Interviewer: The target is a TlpA family protein disulfide reductase from Sphingobacteriaceae, possibly just one domain of it: MELSAQNLHSYKLITTKNDTLSRANLEEKIVLLNFWFIGCYPCMKEIPELNKIALSYKDRIMFIAISKDNSKEQINYFIKKFPFLFTQVLPNEELSKSLEITLYPTNILFNKDGKVVFKAEGYTENNLDSLKREIEKLIK

The starting binder is a nanobody, numbered sequentially along its chain: DVQLQASGGGSVQAGGSLRLSCVASQNTSDLLFAGWYRQVPGSQRERVALIFGEFTQYAGSVEGRFTISRDNAKNSIYLQMNNLKPEDSAVYYCRAIAGGDYWGQGTQVTVSS

Predicted complex (target, then binder):
């Protein structure tokens, strides 16, 4: 089943600030989803570069990090020690299953029409370079 | 870089207890997290217990029986294993993240029925 950004709000995505992401947060927006967890070393290796990307496009892309299995308190503690500038979302098994998330990290980029235009599993410099190129195509 | 030295494995009858120790070459308060993993031959290492800050996390199969702890004065991470079962038999590895991903050598735990 193919998922679109237009369907994301139906998954009740709850942030670490106890907000639920709304349709307005997601519709007609470029969205980058990142799937990660505390203890995932490759996830941690990419976060500094993801932060640079988030700062570069902060008003043009919605950056969302979805934890596999961490509580709000655990995520807040981690970010205090190791900054992660994405909007932090609590575990959502239904979304993870629907997107077939089996490897970490996974980054999925949605265009403004809500279609997936990039998906990468695992940490490599090639994956990050490809992500940057795809973002630039969308921003043009 | 962090060196980790694991010890405390051995043989014990089911229902018994063991305490694993992992001594780190640098201050354990500087670790992002630490944990214990175990592996039986032919399988991937599985997470047993994780500690970061004041938080702990356990595999469901050991929750209530195993306790992970940290003693920063001794640069050590411990795994207290109570009510041991034959399925707990494995090589146990300690792990730490502190800028890099570091593993100790394994220590064998064998639980007989």
């Amino acid at each position: 089943m193919e998922l679109s950004a237009q369907n994301l709000h139906s998954y009740k995505l709850i942030t670490t600030k106890n907000d639920t992401l709304s349709r307005a947060n997601l519709e007609e927006k470029i969205v980058l989803l990142n799937f990660w967890f505390i203890g995932c070393y490759p996830c941690m290796k990419e976060i500094p570069e993801l932060n640079k990307i988030a700062l570069s496009y902060k008003d043009r892309i919605m950056f969302i990090a979805i934890s596999k299995d961490n509580s709000k308190e655990q995520i807040n503690y981690f970010i205090k020690k190791f900054p992660f500038l994405f909007t932090q979302v609590l575990p959502n098994e239904e979304l993870s299953k629907s997107l077939e998330i089996t490897l970490y990290p996974t980054n999925i980029l949605f265009n403004k029409d809500g279609k997936v235009v990039f998906k990468a599993e695992g940490y490599t410099e090639n994956n990050l370079d490809s992500l940057k190129r795809e973002i630039e195509k969308l921003i043009k | 870089d962090v060196q980790l030295q694991a010890s405390g494995g051995g043989s014990v009858q089911a229902g018994g207890s063991l305490r694993l120790s992992c001594v780190a070459s640098q201050n354990t308060s500087d670790l992002l997290f630490a944990g214990w993993y175990r592996q039986v031959p032919g399988s991937q290492r599985e997470r047993v217990a994780l500690i970061f800050g004041e938080f702990t996390q356990y595999a469901g199969s050991v929750e209530g029986r195993f306790t992970i702890s940290r003693d920063n004065a001794k640069n050590s991470i411990y795994l207290q294993m109570n009510n041991l079962k034959p399925e707990d038999s494995a090589v146990y590895y300690c792990r730490a993240i502190a800028g890099g991903d570091y593993w100790g050598q394994g220590t064998q735990v064998t639980v007989s029925s």

How does it sit?

Designer: In CDR1, the binder's Leu32 and Phe33 rest against target Met44, and Phe33 also meets Gly39. In CDR2, Phe52 and Phe55 cover target Gln74 and Tyr77. From CDR3, Ile97 and Asp101 lie against target Tyr41, while Arg95 hydrogen-bonds to the backbone of target Gly39. All structures and outcomes here are computed predictions, untested by experiment.

Interviewer: The first trial changes binder Phe33, beside target Gly39 and Met44. What does Phe33Ser do?

Designer: It brings a large predicted loss, with no reliable placement on the target. Small, polar serine probably leaves a hydrophobic space unfilled.

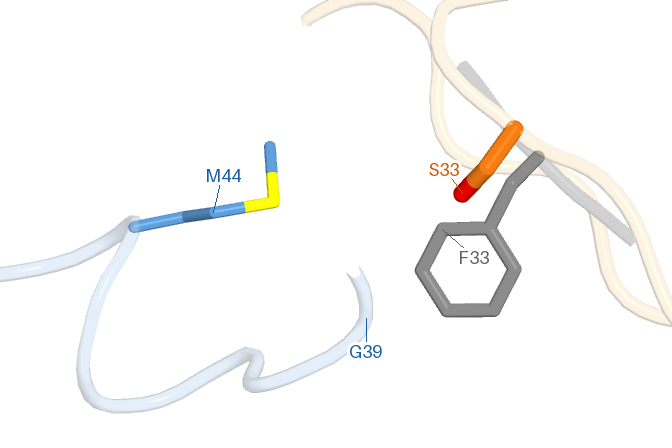
Phe33Ser near target Gly39 and Met44, with the old side chain gray, the new one orange and target residues blue. The close-ups each come from a single predicted structure, whose polar contacts are dashed; the discussion ignores those that don't recur across predictions.

Interviewer: Binder Gly100, in CDR3, only grazes target Tyr41. What about Gly100Arg?

Designer: That is predicted to weaken binding, and the docking becomes uncertain. The loop may need glycine's flexibility or small size.

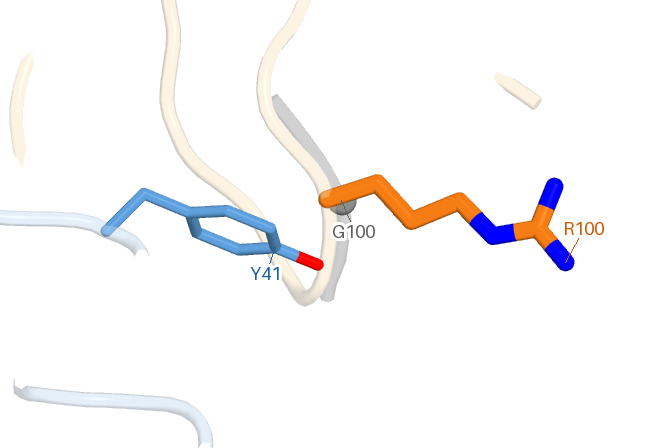
Gly100Arg overlaid on the earlier design's pose, with target Tyr41.

Interviewer: And Phe33Asn, again opposite target Gly39 and Met44?

Designer: The predicted loss is large, and the binder finds no dependable position. Asparagine is bigger than serine, but its polar amide likely suits this surface poorly.

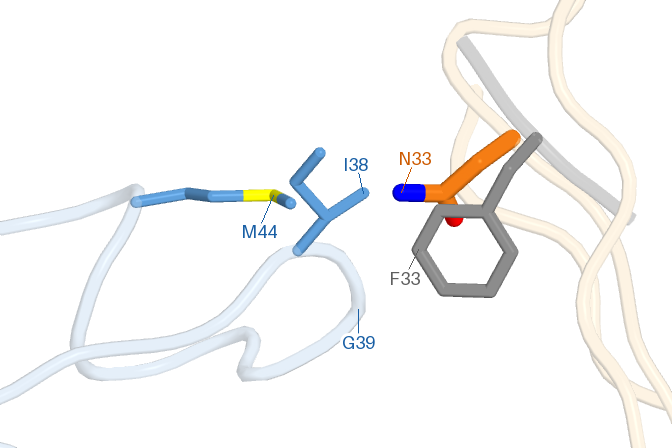
Phe33Asn with target Ile38, Gly39 and Met44.

Interviewer: Thr56Pro alters a CDR2 residue that brushes target Gln74. What follows?

Designer: A predicted loss, with the binding arrangement left in doubt. So light a contact explains little; proline may distort the backbone next to binder Phe55.

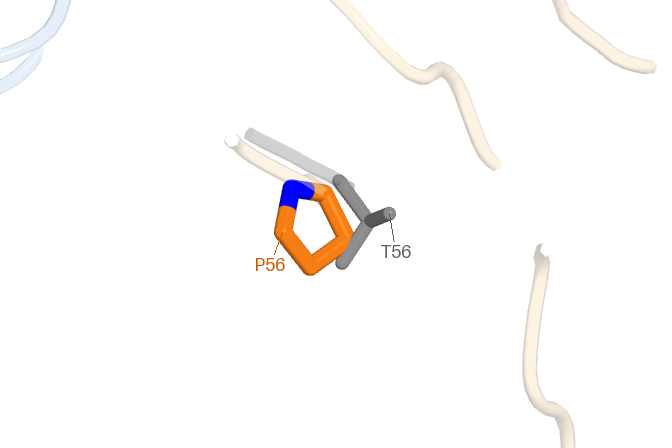
Thr56Pro, with no target residue close enough to draw.

Interviewer: Binder Leu32 leans on target Met44. How does Leu32Phe fare?

Designer: It is predicted to strengthen binding, and this variant becomes the current lead. The ring keeps Met44 and reaches target Ile38, Phe78 and Lys81, apparently filling a largely hydrophobic patch better than leucine does.

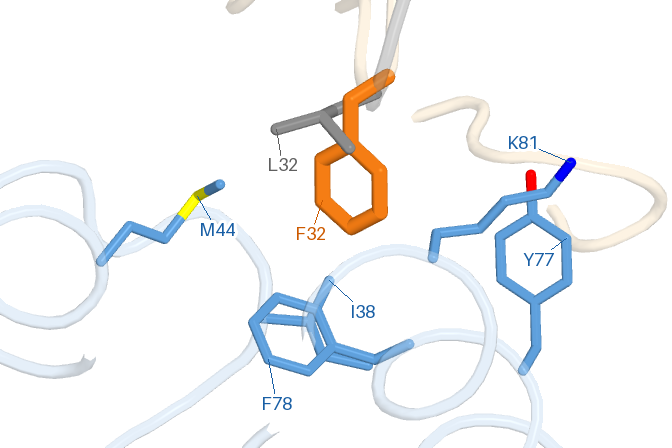
Leu32Phe with target Ile38, Met44, Tyr77, Phe78 and Lys81.

Interviewer: Binder Phe55 lies along a target helix, on Glu73, Gln74 and Tyr77. What about Phe55Arg?

Designer: Against the current lead, it is a large predicted loss, with no trustworthy docking. Arginine could in principle pair with Glu73, but the ring's broad face seems to matter more.

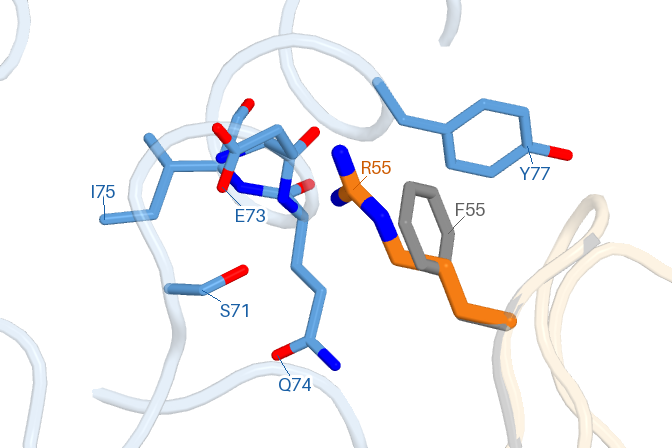
Phe55Arg overlaid on the earlier design's pose, with target Ser71, Glu73, Gln74, Ile75 and Tyr77.

Interviewer: In the current lead, binder Phe33 touches target Gly39. What does Phe33Gln give?

Designer: It is predicted to weaken binding sharply, leaving the placement unresolved. Extra length does not rescue an amide, which points to polarity as the trouble.

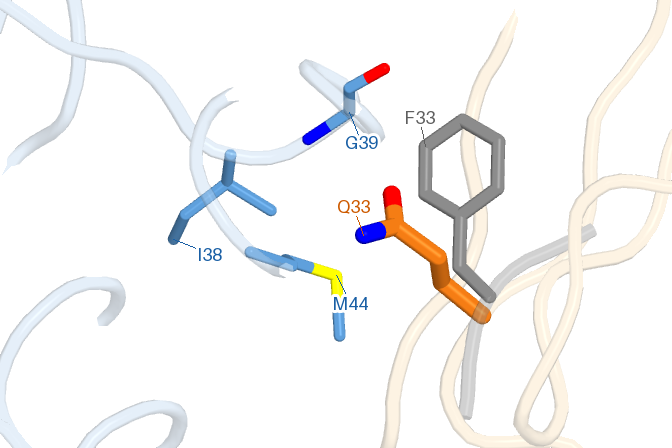
Phe33Gln with target Ile38, Gly39 and Met44.

Interviewer: How about Phe55Val, at the ring covering target Glu73, Gln74 and Tyr77?

Designer: The predicted loss is large, and no convincing arrangement emerges. Hydrophobicity alone seems insufficient: valine, like arginine, lacks an aromatic ring to spread across the helix.

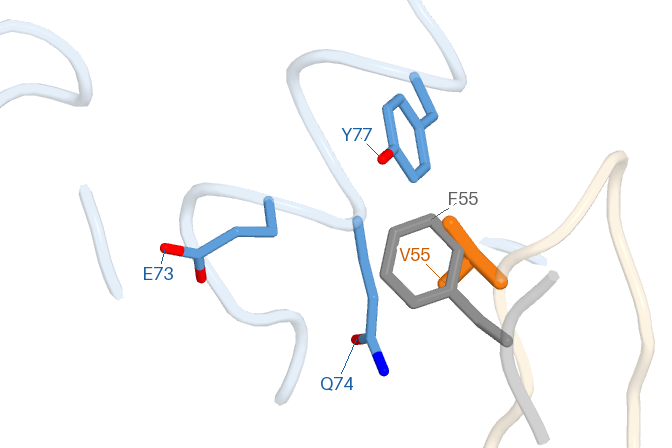
Phe55Val with target Glu73, Gln74 and Tyr77.

Interviewer: Binder Gln57, in CDR2, hydrogen-bonds to target Gln74. What happens with Gln57Lys?

Designer: A large predicted gain, so it joins Leu32Phe in the current lead. Lysine trades that bond for a salt bridge with target Asp69 and a hydrogen bond to its backbone. Binder Phe32 also picks up target Tyr77 and Phe82. Both the anchor on this acidic loop and the fuller packing may contribute.

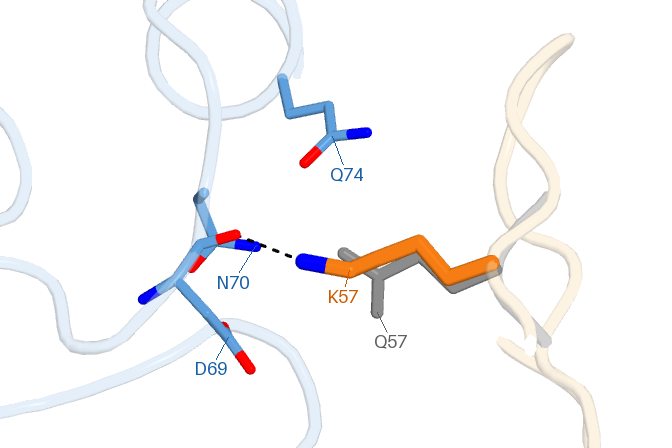
Gln57Lys with target Asp69, Asn70 and Gln74.

Interviewer: Binder Asp101 sits against target Tyr41. And Asp101Glu?

Designer: Predicted binding is essentially unchanged, so aspartate stays. Glutamate keeps the same charge and the same contact, and its added length seems to offer nothing.

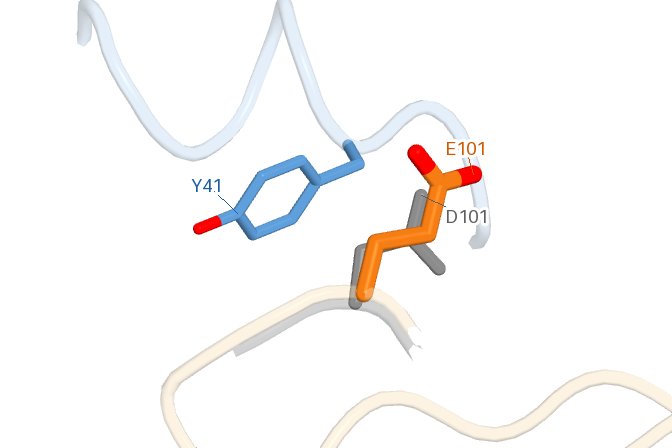
Asp101Glu with target Tyr41.

Interviewer: Binder Phe33 now contacts target Ile38 and Gly39. What does Phe33Leu do?

Designer: This change is predicted to strengthen binding and enters the current lead. Leucine keeps only Ile38. Binder Lys57 now nestles against target Asp69 without the salt bridge, and binder Ile97 loses touch with Gly39. Those contacts don't readily explain the gain; perhaps leucine preserves the hydrophobic character with an easier fit.

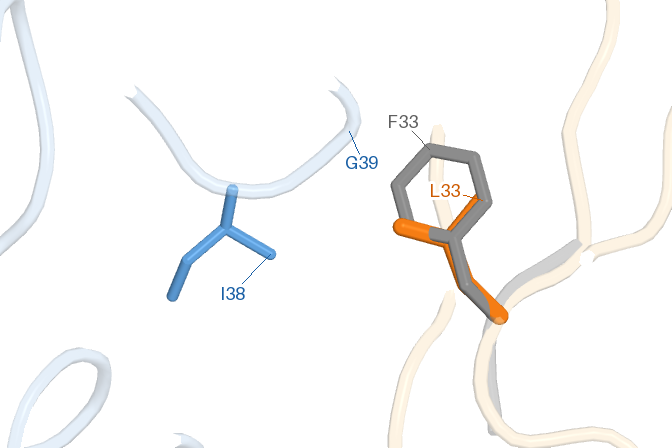
Phe33Leu with target Ile38 and Gly39.

Interviewer: Binder Glu54, in CDR2, has no consistent contact with the target. What about Glu54Pro?

Designer: The prediction hardly moves, and the change is not kept. Proline does meet target Tyr77, but an additional contact need not improve a design.

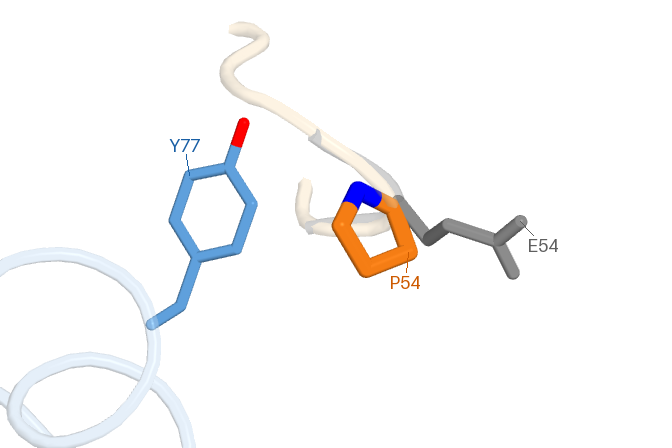
Glu54Pro with target Tyr77.

Interviewer: Gly99Pro replaces a CDR3 residue that skims target Tyr41. How does it come out?

Designer: About level in predicted binding, so glycine remains. Proline also only skims Tyr41, while binder Phe32 loses target Met44. The loop seems to tolerate stiffening here without benefiting.

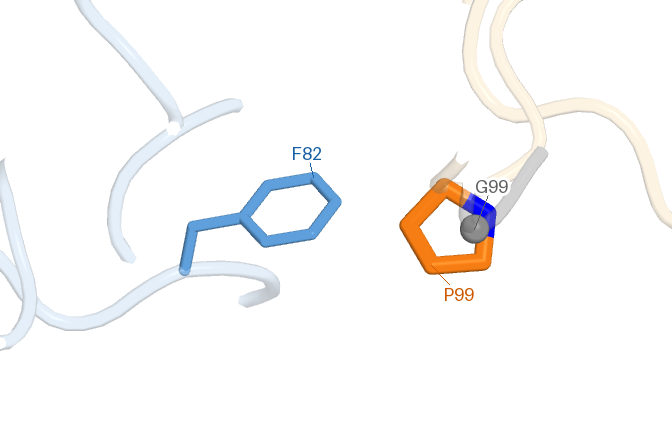
Gly99Pro with target Phe82.

Interviewer: Binder Leu31, in CDR1, makes no lasting contact with the target. And Leu31Phe?

Designer: There is no appreciable predicted difference, and the current lead stands. The ring finds no steady partner either, so its bulk probably goes unused.

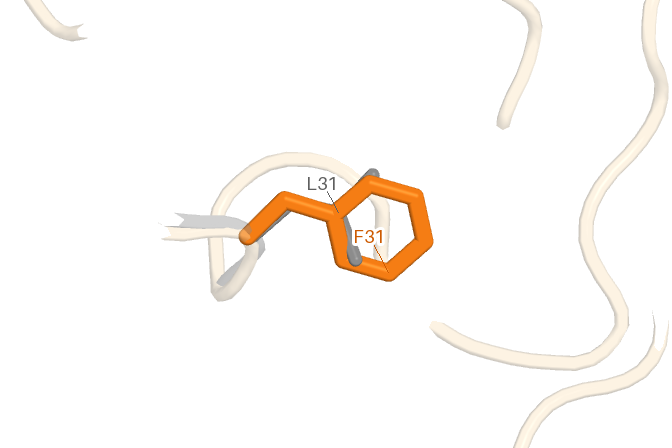
Leu31Phe, with no target residue near enough to show.

Interviewer: Binder Leu33 rests on target Ile38. What comes of Leu33Glu?

Designer: A large predicted loss, so leucine stays. Glutamate hydrogen-bonds to the backbone of target Gly39, and binder Lys57 swaps its packing against Asp69 for the salt bridge again, while binder Phe32 loses target Tyr77. Those polar bonds probably cannot repay the cost of putting a charge beside hydrophobic Ile38.

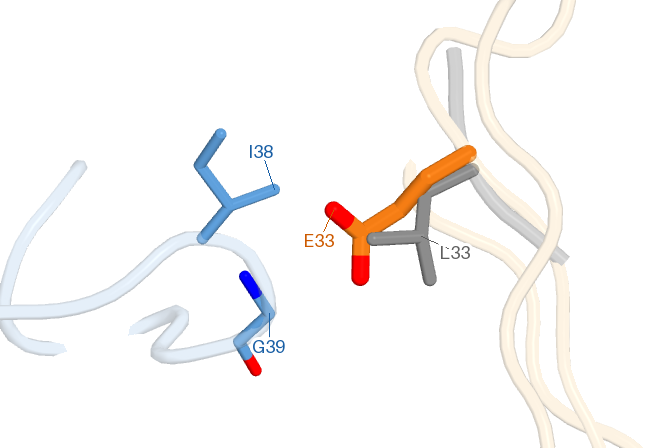
Leu33Glu with target Ile38 and Gly39.

Interviewer: Which design is best overall?

Designer: The one carrying Leu32Phe, Gln57Lys and Phe33Leu, a large predicted gain over the start, with a confidently modelled interface. Its sequence is: DVQLQASGGGSVQAGGSLRLSCVASQNTSDLFLAGWYRQVPGSQRERVALIFGEFTKYAGSVEGRFTISRDNAKNSIYLQMNNLKPEDSAVYYCRAIAGGDYWGQGTQVTVSS

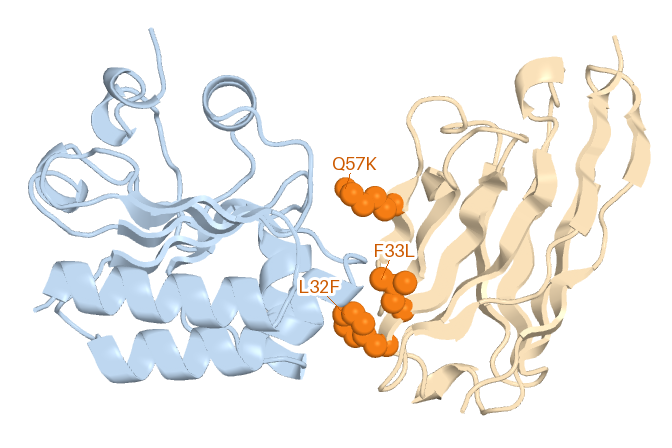
The final complex, with the target pale blue, the binder pale orange and side chains that differ from the start as orange spheres.

Interviewer: What does this target want from a binder?

Designer: The predictions favor a hydrophobic core with polar anchors around it. Binder position 32 suits an aromatic ring, which meets target Ile38, Met44, Tyr77, Phe78, Lys81 and Phe82. Position 33 needs a nonpolar side chain against Ile38, with leucine the best tried. Position 55 favors phenylalanine across the helix at Glu73, Gln74 and Tyr77, and position 57 favors lysine reaching Asp69 and its backbone.

Other binder residues support the modelled interface, though no trial probes them. Phe52 covers target Ile38, Gln74 and Tyr77, and Ile97 covers Tyr41 and Met44. Framework Arg47 forms a salt bridge with Asp69, the Gly53 backbone hydrogen-bonds to Tyr77, and Arg95 bonds to the Gly39 backbone.

Changes at binder positions 31, 54, 99 and 101 make little predicted difference. The predictions argue against polar or charged side chains at 33, arginine or valine at 55, proline at 56 and arginine at 100.